Interviewer: The target is arsenate reductase: MALTLYWYPKCGTCRKAKRWLDEHGIEVQTVHLVDEPLTKEELARLHRQSGLPLKKFFNTSGMKYRELGLKDKLNGASEEEMLEWLASDGMLVKRPILTDGERVVVGFREQEYESFFAGRLSAER

The starting design is an 87-residue minibinder: SRVEELKREVERAYRVYERAIRAAPPSEYHRVYKAFMREATELHDAIELLADSDDPRTRRGAAEAMGLLYSLFDRGKALYEALVAAQ

The predicted pose of the binder on its target:
């Protein structure tokens, strides 16, 4: 299965994730979240595949999230409204997002990446 | 230290922004504010890297720098809104 990393290259967490993948010999196709924004449809699919609440897809520590005051607005927001916000500006999207087309990991934690690849070691050939 | 450099850069970014927006004609307010927002985003990214340091002093310093950034960003946004509203 093709591996995709949705990322913002200037983001430190994204660079840590990419470095981890490189060190383990894992090739990924990168998609720049700002230059190639996710559509509502793509975000909805990633959301369903992740099994996470849609709120987890927001970059809550980010300056755009803070500027828009989304902390106070999300409690009353519909799923459609959240998808609209996420599609409107890639800086609102939690990153990185790793997917193989069936599974989705949001953010970067080594243990989650290790679990992701534990049953499907595709790095060494 | 890298933390102290970032704290100084946060403070400098706000002071440069505040001087610029107060001196700007109203037609430039949005442009000056968006430039500040971009700079704050870059500082946020840099500070975030230090929050994952193995060194507890660096992690604590990063948390302090982030708090400073949020505080000055909030102040900068409030200033922008006040200047726009006064038009």
């Amino acid at each position: 299965m093709a591996l995709t990393l949705y990322w913002y290259p200037k983001c430190g967490t994204c660079r840590k994730a990419k470095r981890w993948l490189d060190e383990h010999g894992i090739e990924v196709q990168t998609v720049h979240l700002v230059d190639e924004p996710l559509t509502k449809e793509e975000l909805a699919r990633l959301h369903r595949q992740s099994g996470l609440p849609l709120k987890k897809f927001f970059n809550t520590s980010g300056m755009k999230y803070r500027e828009l005051g989304l902390k106070d607005k999300l409690n009353g927001a519909s799923e459609e409204e959240m998808l609209e916000w996420l599609a409107s500006d890639g800086m609102l999207v939690k990153r990185p997002i790793l997917t193989d087309g069936e599974r989705v990991v949001v953010g970067f934690r080594e243990q989650e990446y290790e679990s992701f690849f534990a049953g499907r070691l595709s790095a060494e050939r | 230290s890298r933390v102290e450099e970032l704290k100084r850069e946060v403070e400098r970014a706000y002071r440069v922004y505040e001087r610029a927006i107060r001196a700007a004609p109203p037609s430039e307010y949005h442009r000056v504010y968006k430039a500040f927002m971009r700079e704050a985003t870059e500082l946020h990214d840099a500070i975030e890297l230090l929050a994952d340091s193995d060194d507890p002093r660096t992690r604590r310093g990063a948390a302090e720098a982030m708090g400073l950034l949020y505080s000055l960003f909030d102040r900068g946004k409030a200033l922008y809104e006040a200047l726009v509203a006064a038009q």

Where do they meet?

Designer: The binder's second and third helices cover two patches of the target. One includes Gly12, Thr13, Arg15 and Lys16 on a helix. The other runs from Ser61, in a loop, into a helix bearing Met63, Lys64, Arg66 and Glu67. All structures and outcomes here are computed, not measured.

Interviewer: What does Asp52 to His do, on the binder's second helix?

Designer: It is predicted to be strongly advantageous, and this mutant becomes the parent. Aspartate forms a salt bridge with target Lys16. Histidine instead rests against Gly12, Thr13 and Lys16 and hydrogen-bonds to Thr13, including its backbone. Nearby, binder Asp45 reaches target Tyr8, and binder Glu48 bonds to the backbone of target Gly12, which loses touch with binder Leu49. The broader fit seems to outweigh the lost charge pair.

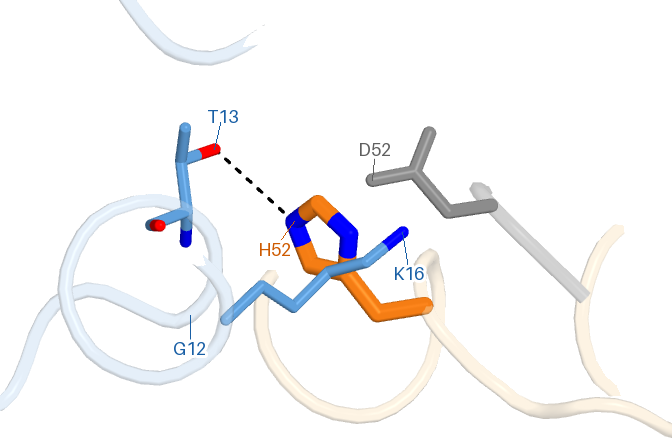
Asp52 to His, with the old side chain gray, the new one orange, and target Gly12, Thr13 and Lys16 blue. Dashes in these pictures mark polar contacts in a single prediction; the text counts only contacts that most of the models share.

Interviewer: And Leu69 to Trp, on the third helix?

Designer: That is predicted to be severely damaging. Leucine lies against target Met63, whereas the mutant cannot be placed reliably on the target. The double ring may be too bulky here.

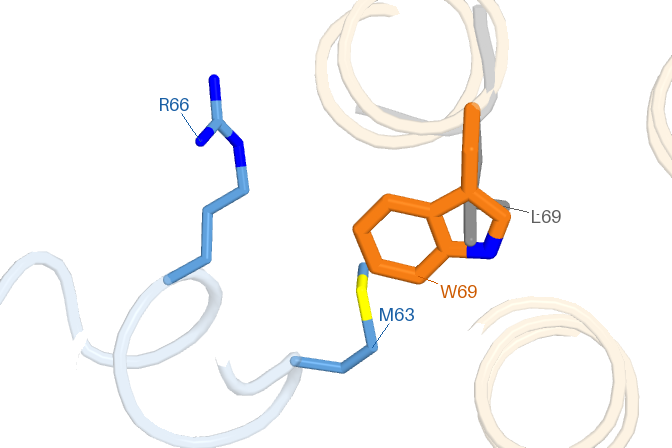
Leu69 to Trp, overlaid on the parent's pose beside target Met63 and Arg66.

Interviewer: What about Tyr33 to Phe, on the second helix?

Designer: The mutation is predicted to be advantageous and is carried forward. Removing the hydroxyl costs a hydrogen bond to target Glu67, but the ring still leans on that residue. Perhaps the bond does not repay the cost of shedding water.

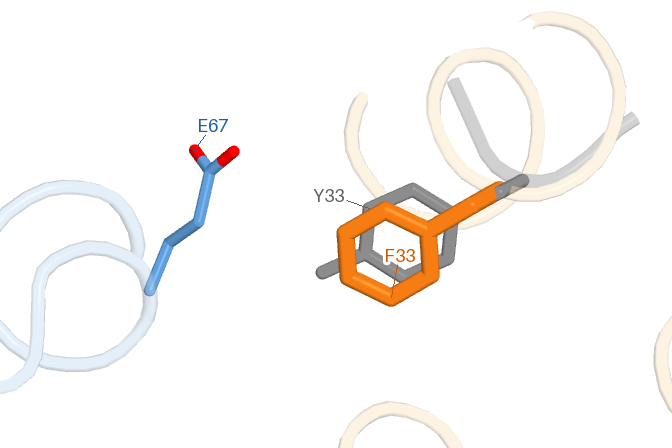
Tyr33 to Phe beside target Glu67.

Interviewer: How does His52 to Ser fare?

Designer: It is predicted to be very damaging, so histidine stays. Serine only grazes target Lys16, giving up the ring's packing and its bond to the Thr13 backbone. Binder Glu48 also loses its bond to target Gly12. Serine is probably too short.

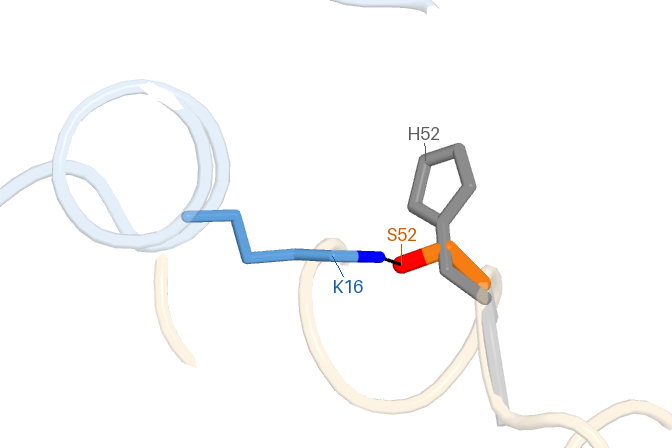
His52 to Ser near target Lys16, with the parent overlaid on the mutant's pose.

Interviewer: What happens with Asp74 to Glu, on the third helix?

Designer: A strongly damaging effect is predicted, although both acids form a salt bridge with target Arg66. Binder Lys77 gains a bond to that arginine's backbone, but binder Phe33 and Lys77 lose their packing against target Glu67, as does binder Met37 against target Lys64. The extra carbon may push the surrounding interface out of position.

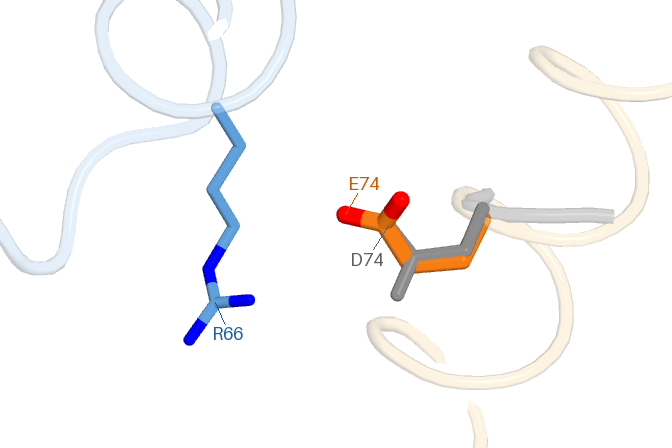
Asp74 to Glu beside target Arg66.

Interviewer: And Glu48 to Asn, on the second helix?

Designer: It is predicted to be tolerated, with no real change, and the parent keeps glutamate. Both residues hydrogen-bond to the backbone of target Gly12, suggesting that the charge is dispensable.

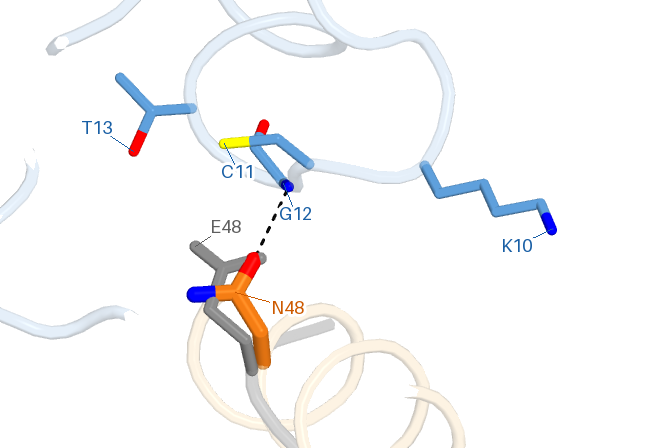
Glu48 to Asn beside target Lys10, Cys11, Gly12 and Thr13.

Interviewer: What of Tyr70 to Asp, on the third helix?

Designer: This mutation is predicted to be highly damaging. Tyrosine bonds to the backbone of target Ser61 and lies against Met63 and Arg66. With aspartate, no dependable complex emerges, plausibly because a short acid cannot replace the ring's reach and nonpolar surface.

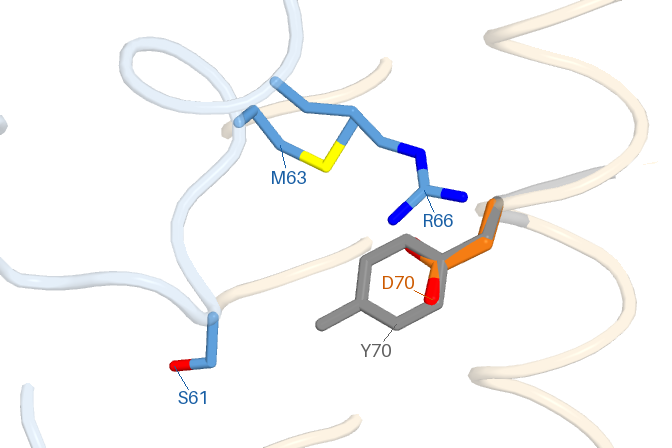
Tyr70 to Asp, overlaid on the parent's pose beside target Ser61, Met63 and Arg66.

Interviewer: How about Leu49 to Met, on the second helix?

Designer: It is predicted to be tolerated but essentially neutral, so leucine remains. In the parent, leucine touches target Arg15. Methionine keeps that contact and adds Gly12, to no evident benefit.

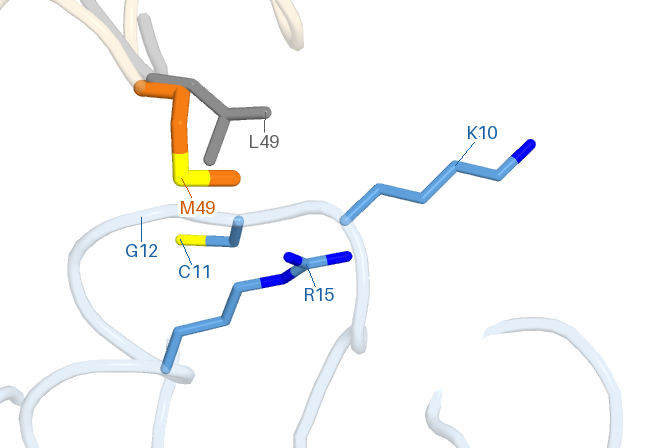
Leu49 to Met beside target Lys10, Cys11, Gly12 and Arg15.

Interviewer: And Met37 to Ala, on the same helix?

Designer: Alanine is predicted to be advantageous, making this mutant the new parent. Methionine contacts target Met63, Lys64 and Glu67, while alanine merely brushes Glu67. The contacts do not explain the gain, though a small side chain might ease crowding.

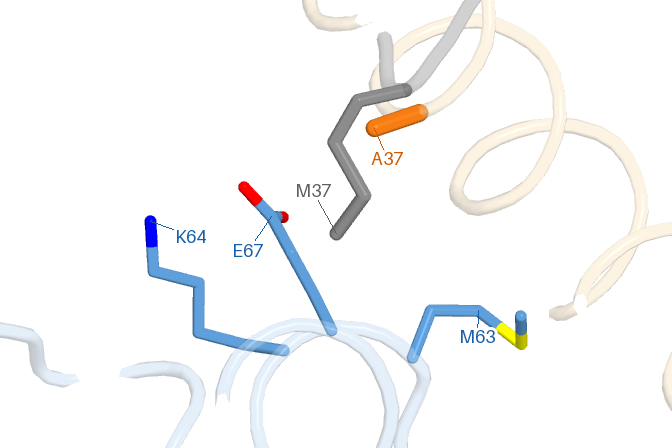
Met37 to Ala beside target Met63, Lys64 and Glu67.

Interviewer: What does Phe73 to Asn do, on the third helix?

Designer: It is predicted to be severely damaging. Phenylalanine spans target Met63, Arg66 and Glu67, and the mutant finds no convincing placement. A small amide probably cannot cover the methionine and the carbon stems of its charged neighbours.

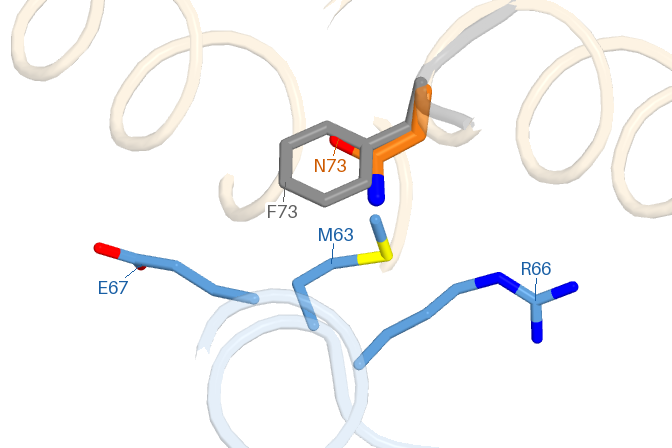
Phe73 to Asn, overlaid on the parent's pose beside target Met63, Arg66 and Glu67.

Interviewer: And His44 to Met, on the second helix?

Designer: That swap is predicted to be very damaging. Histidine touches target Met63 and hydrogen-bonds to the Ser61 backbone. Methionine lies along Ser61, Gly62 and Met63 without that bond, so wider packing apparently cannot stand in for it.

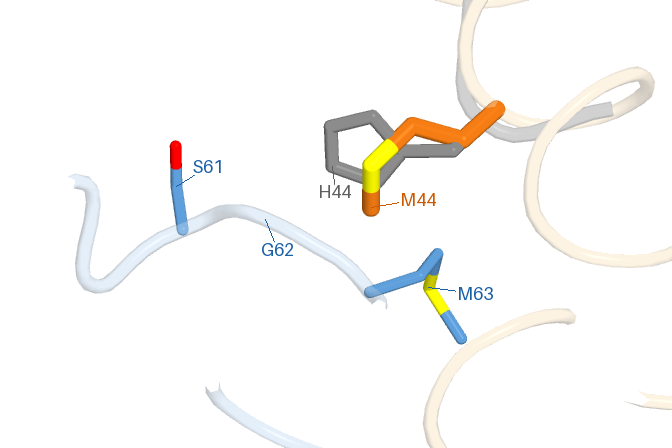
His44 to Met beside target Ser61, Gly62 and Met63.

Interviewer: How does Glu48 to Tyr turn out?

Designer: Tyrosine is predicted to be strongly damaging. It meets target Cys11 and Gly12 and bonds to Thr13, but gives up the Gly12 backbone bond that glutamate and asparagine share. Binder Phe33 also parts from target Glu67, hinting that the large ring shifts the binder.

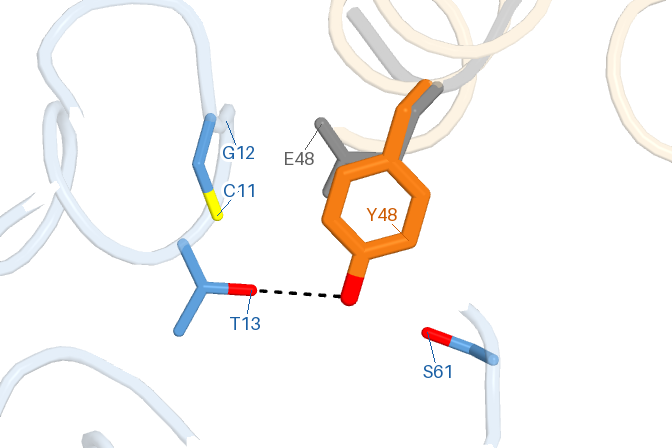
Glu48 to Tyr beside target Cys11, Gly12, Thr13 and Ser61.

Interviewer: What about Phe73 to Gln?

Designer: It is predicted to be highly damaging. Without the ring across target Met63, Arg66 and Glu67, the binder's position is uncertain. Glutamine reaches farther than asparagine, so length alone seems insufficient.

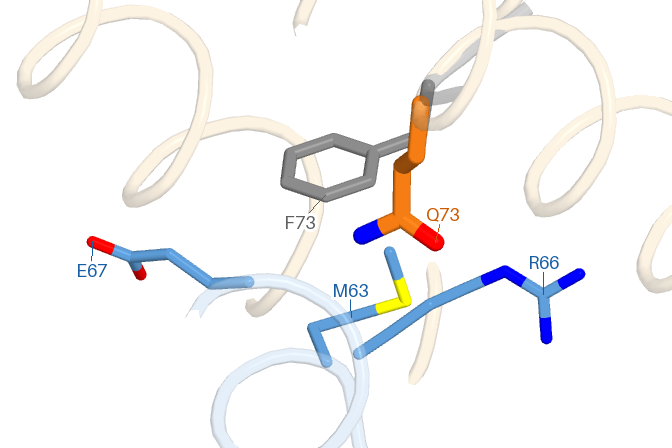
Phe73 to Gln, overlaid on the parent's pose beside target Met63, Arg66 and Glu67.

Interviewer: And Phe33 to Asn?

Designer: A severely damaging effect is predicted, with no trustworthy arrangement of the complex. Tyrosine and phenylalanine both lay a ring against target Glu67, and asparagine presumably offers too little surface.

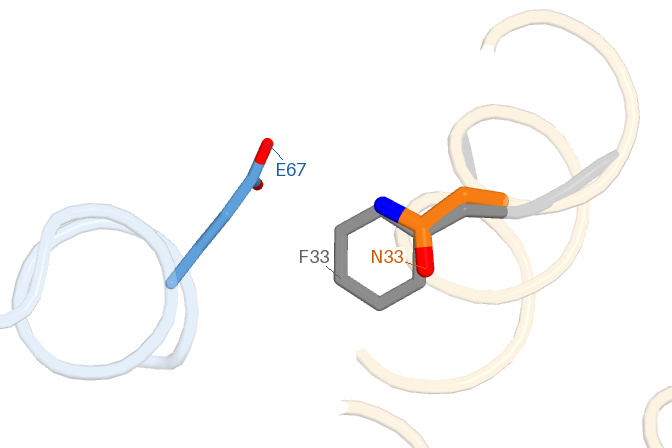
Phe33 to Asn, overlaid on the parent's pose beside target Glu67.

Interviewer: What comes of Phe73 to Met?

Designer: The mutation is predicted to be very damaging. The parent's fit against target Met63, Arg66 and Glu67 gives way to an unreliable model. Methionine is nonpolar but flexible, which suggests that shape matters as well as hydrophobicity.

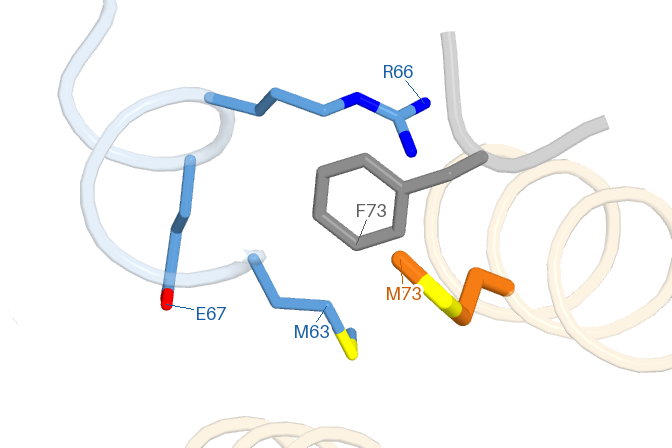
Phe73 to Met, overlaid on the parent's pose beside target Met63, Arg66 and Glu67.

Interviewer: How does Asp74 to Glu fare now that the parent carries Ala37?

Designer: It is predicted to be damaging, though less sharply than before. The salt bridge to target Arg66 persists, while binder Lys77 again trades packing against target Glu67 for a bond to the Arg66 backbone. The shorter acid appears to fit better in both parents.

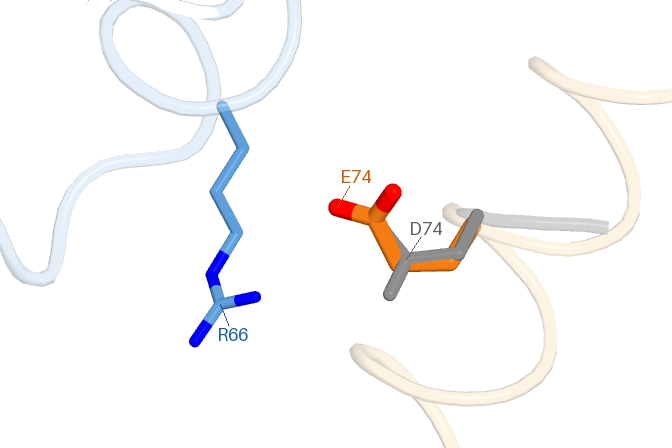
Asp74 to Glu next to target Arg66.

Interviewer: And Tyr70 to Ile?

Designer: Isoleucine is predicted to be damaging. It retains contact with target Met63 and Arg66 but loses the bond to the Ser61 backbone. The surviving packing may explain why it costs less than aspartate.

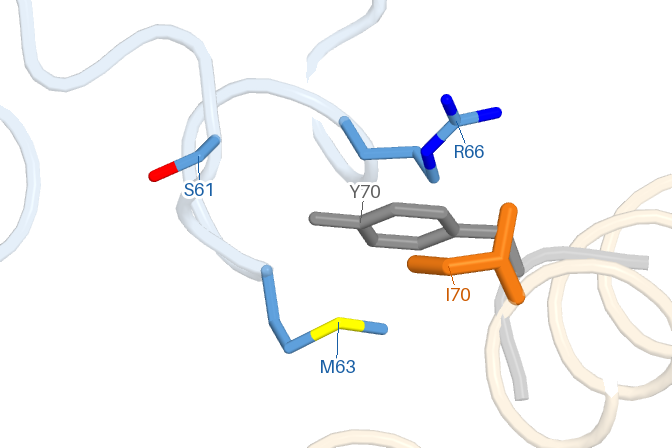
Tyr70 to Ile beside target Ser61, Met63 and Arg66.

Interviewer: What does Phe73 to His do?

Designer: It is predicted to be strongly damaging, and the mutant has no well-defined position on the target. Although histidine is aromatic, its smaller, more polar ring seems unable to replace phenylalanine against target Met63, Arg66 and Glu67.

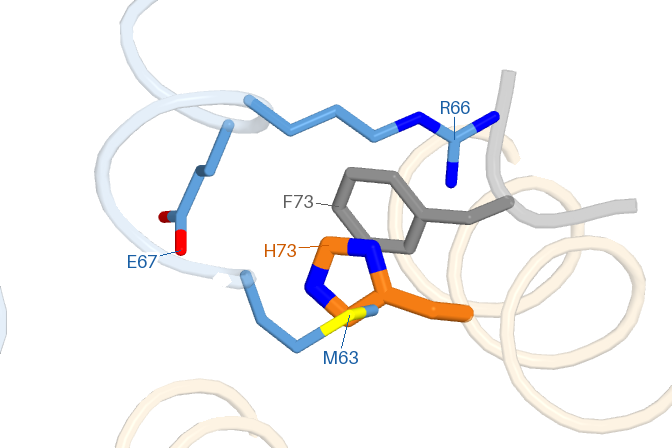
Phe73 to His, overlaid on the parent's pose beside target Met63, Arg66 and Glu67.

Interviewer: Which design ranks highest overall?

Designer: The one combining Asp52 to His, Tyr33 to Phe and Met37 to Ala. It is predicted to be far better than the start, and its interface is modelled with confidence.

Its sequence is: SRVEELKREVERAYRVYERAIRAAPPSEYHRVFKAFAREATELHDAIELLAHSDDPRTRRGAAEAMGLLYSLFDRGKALYEALVAAQ

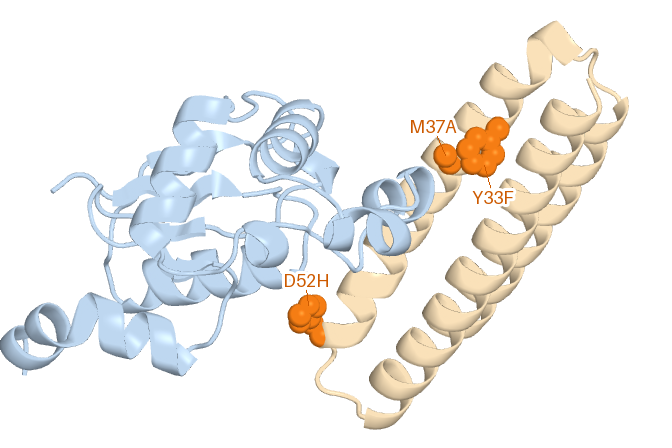
The whole final complex, with the target pale blue, the binder pale orange, and binder Phe33, Ala37 and His52 as orange spheres.

Interviewer: So what does this target want from a binder?

Designer: The predictions favor well-fitted nonpolar surface over target Met63, Arg66 and Glu67, supplied by binder Phe33, Leu69, Tyr70 and Phe73, with a small alanine at position 37. They also favor hydrogen bonds to the target's backbone: from binder His44 and Tyr70 to target Ser61, and from glutamate or asparagine at binder position 48 to target Gly12. Binder His52 suits the surface at target Gly12 and Lys16, and the short binder Asp74 suits target Arg66. Binder position 49 accepts leucine or methionine.

On the binder, the predictions argue against bulky rings at 48 and 69, a longer acid at 74, and giving up the rings at 33, 44, 52 or 70. At 73, they favor keeping phenylalanine over either amide, methionine or histidine.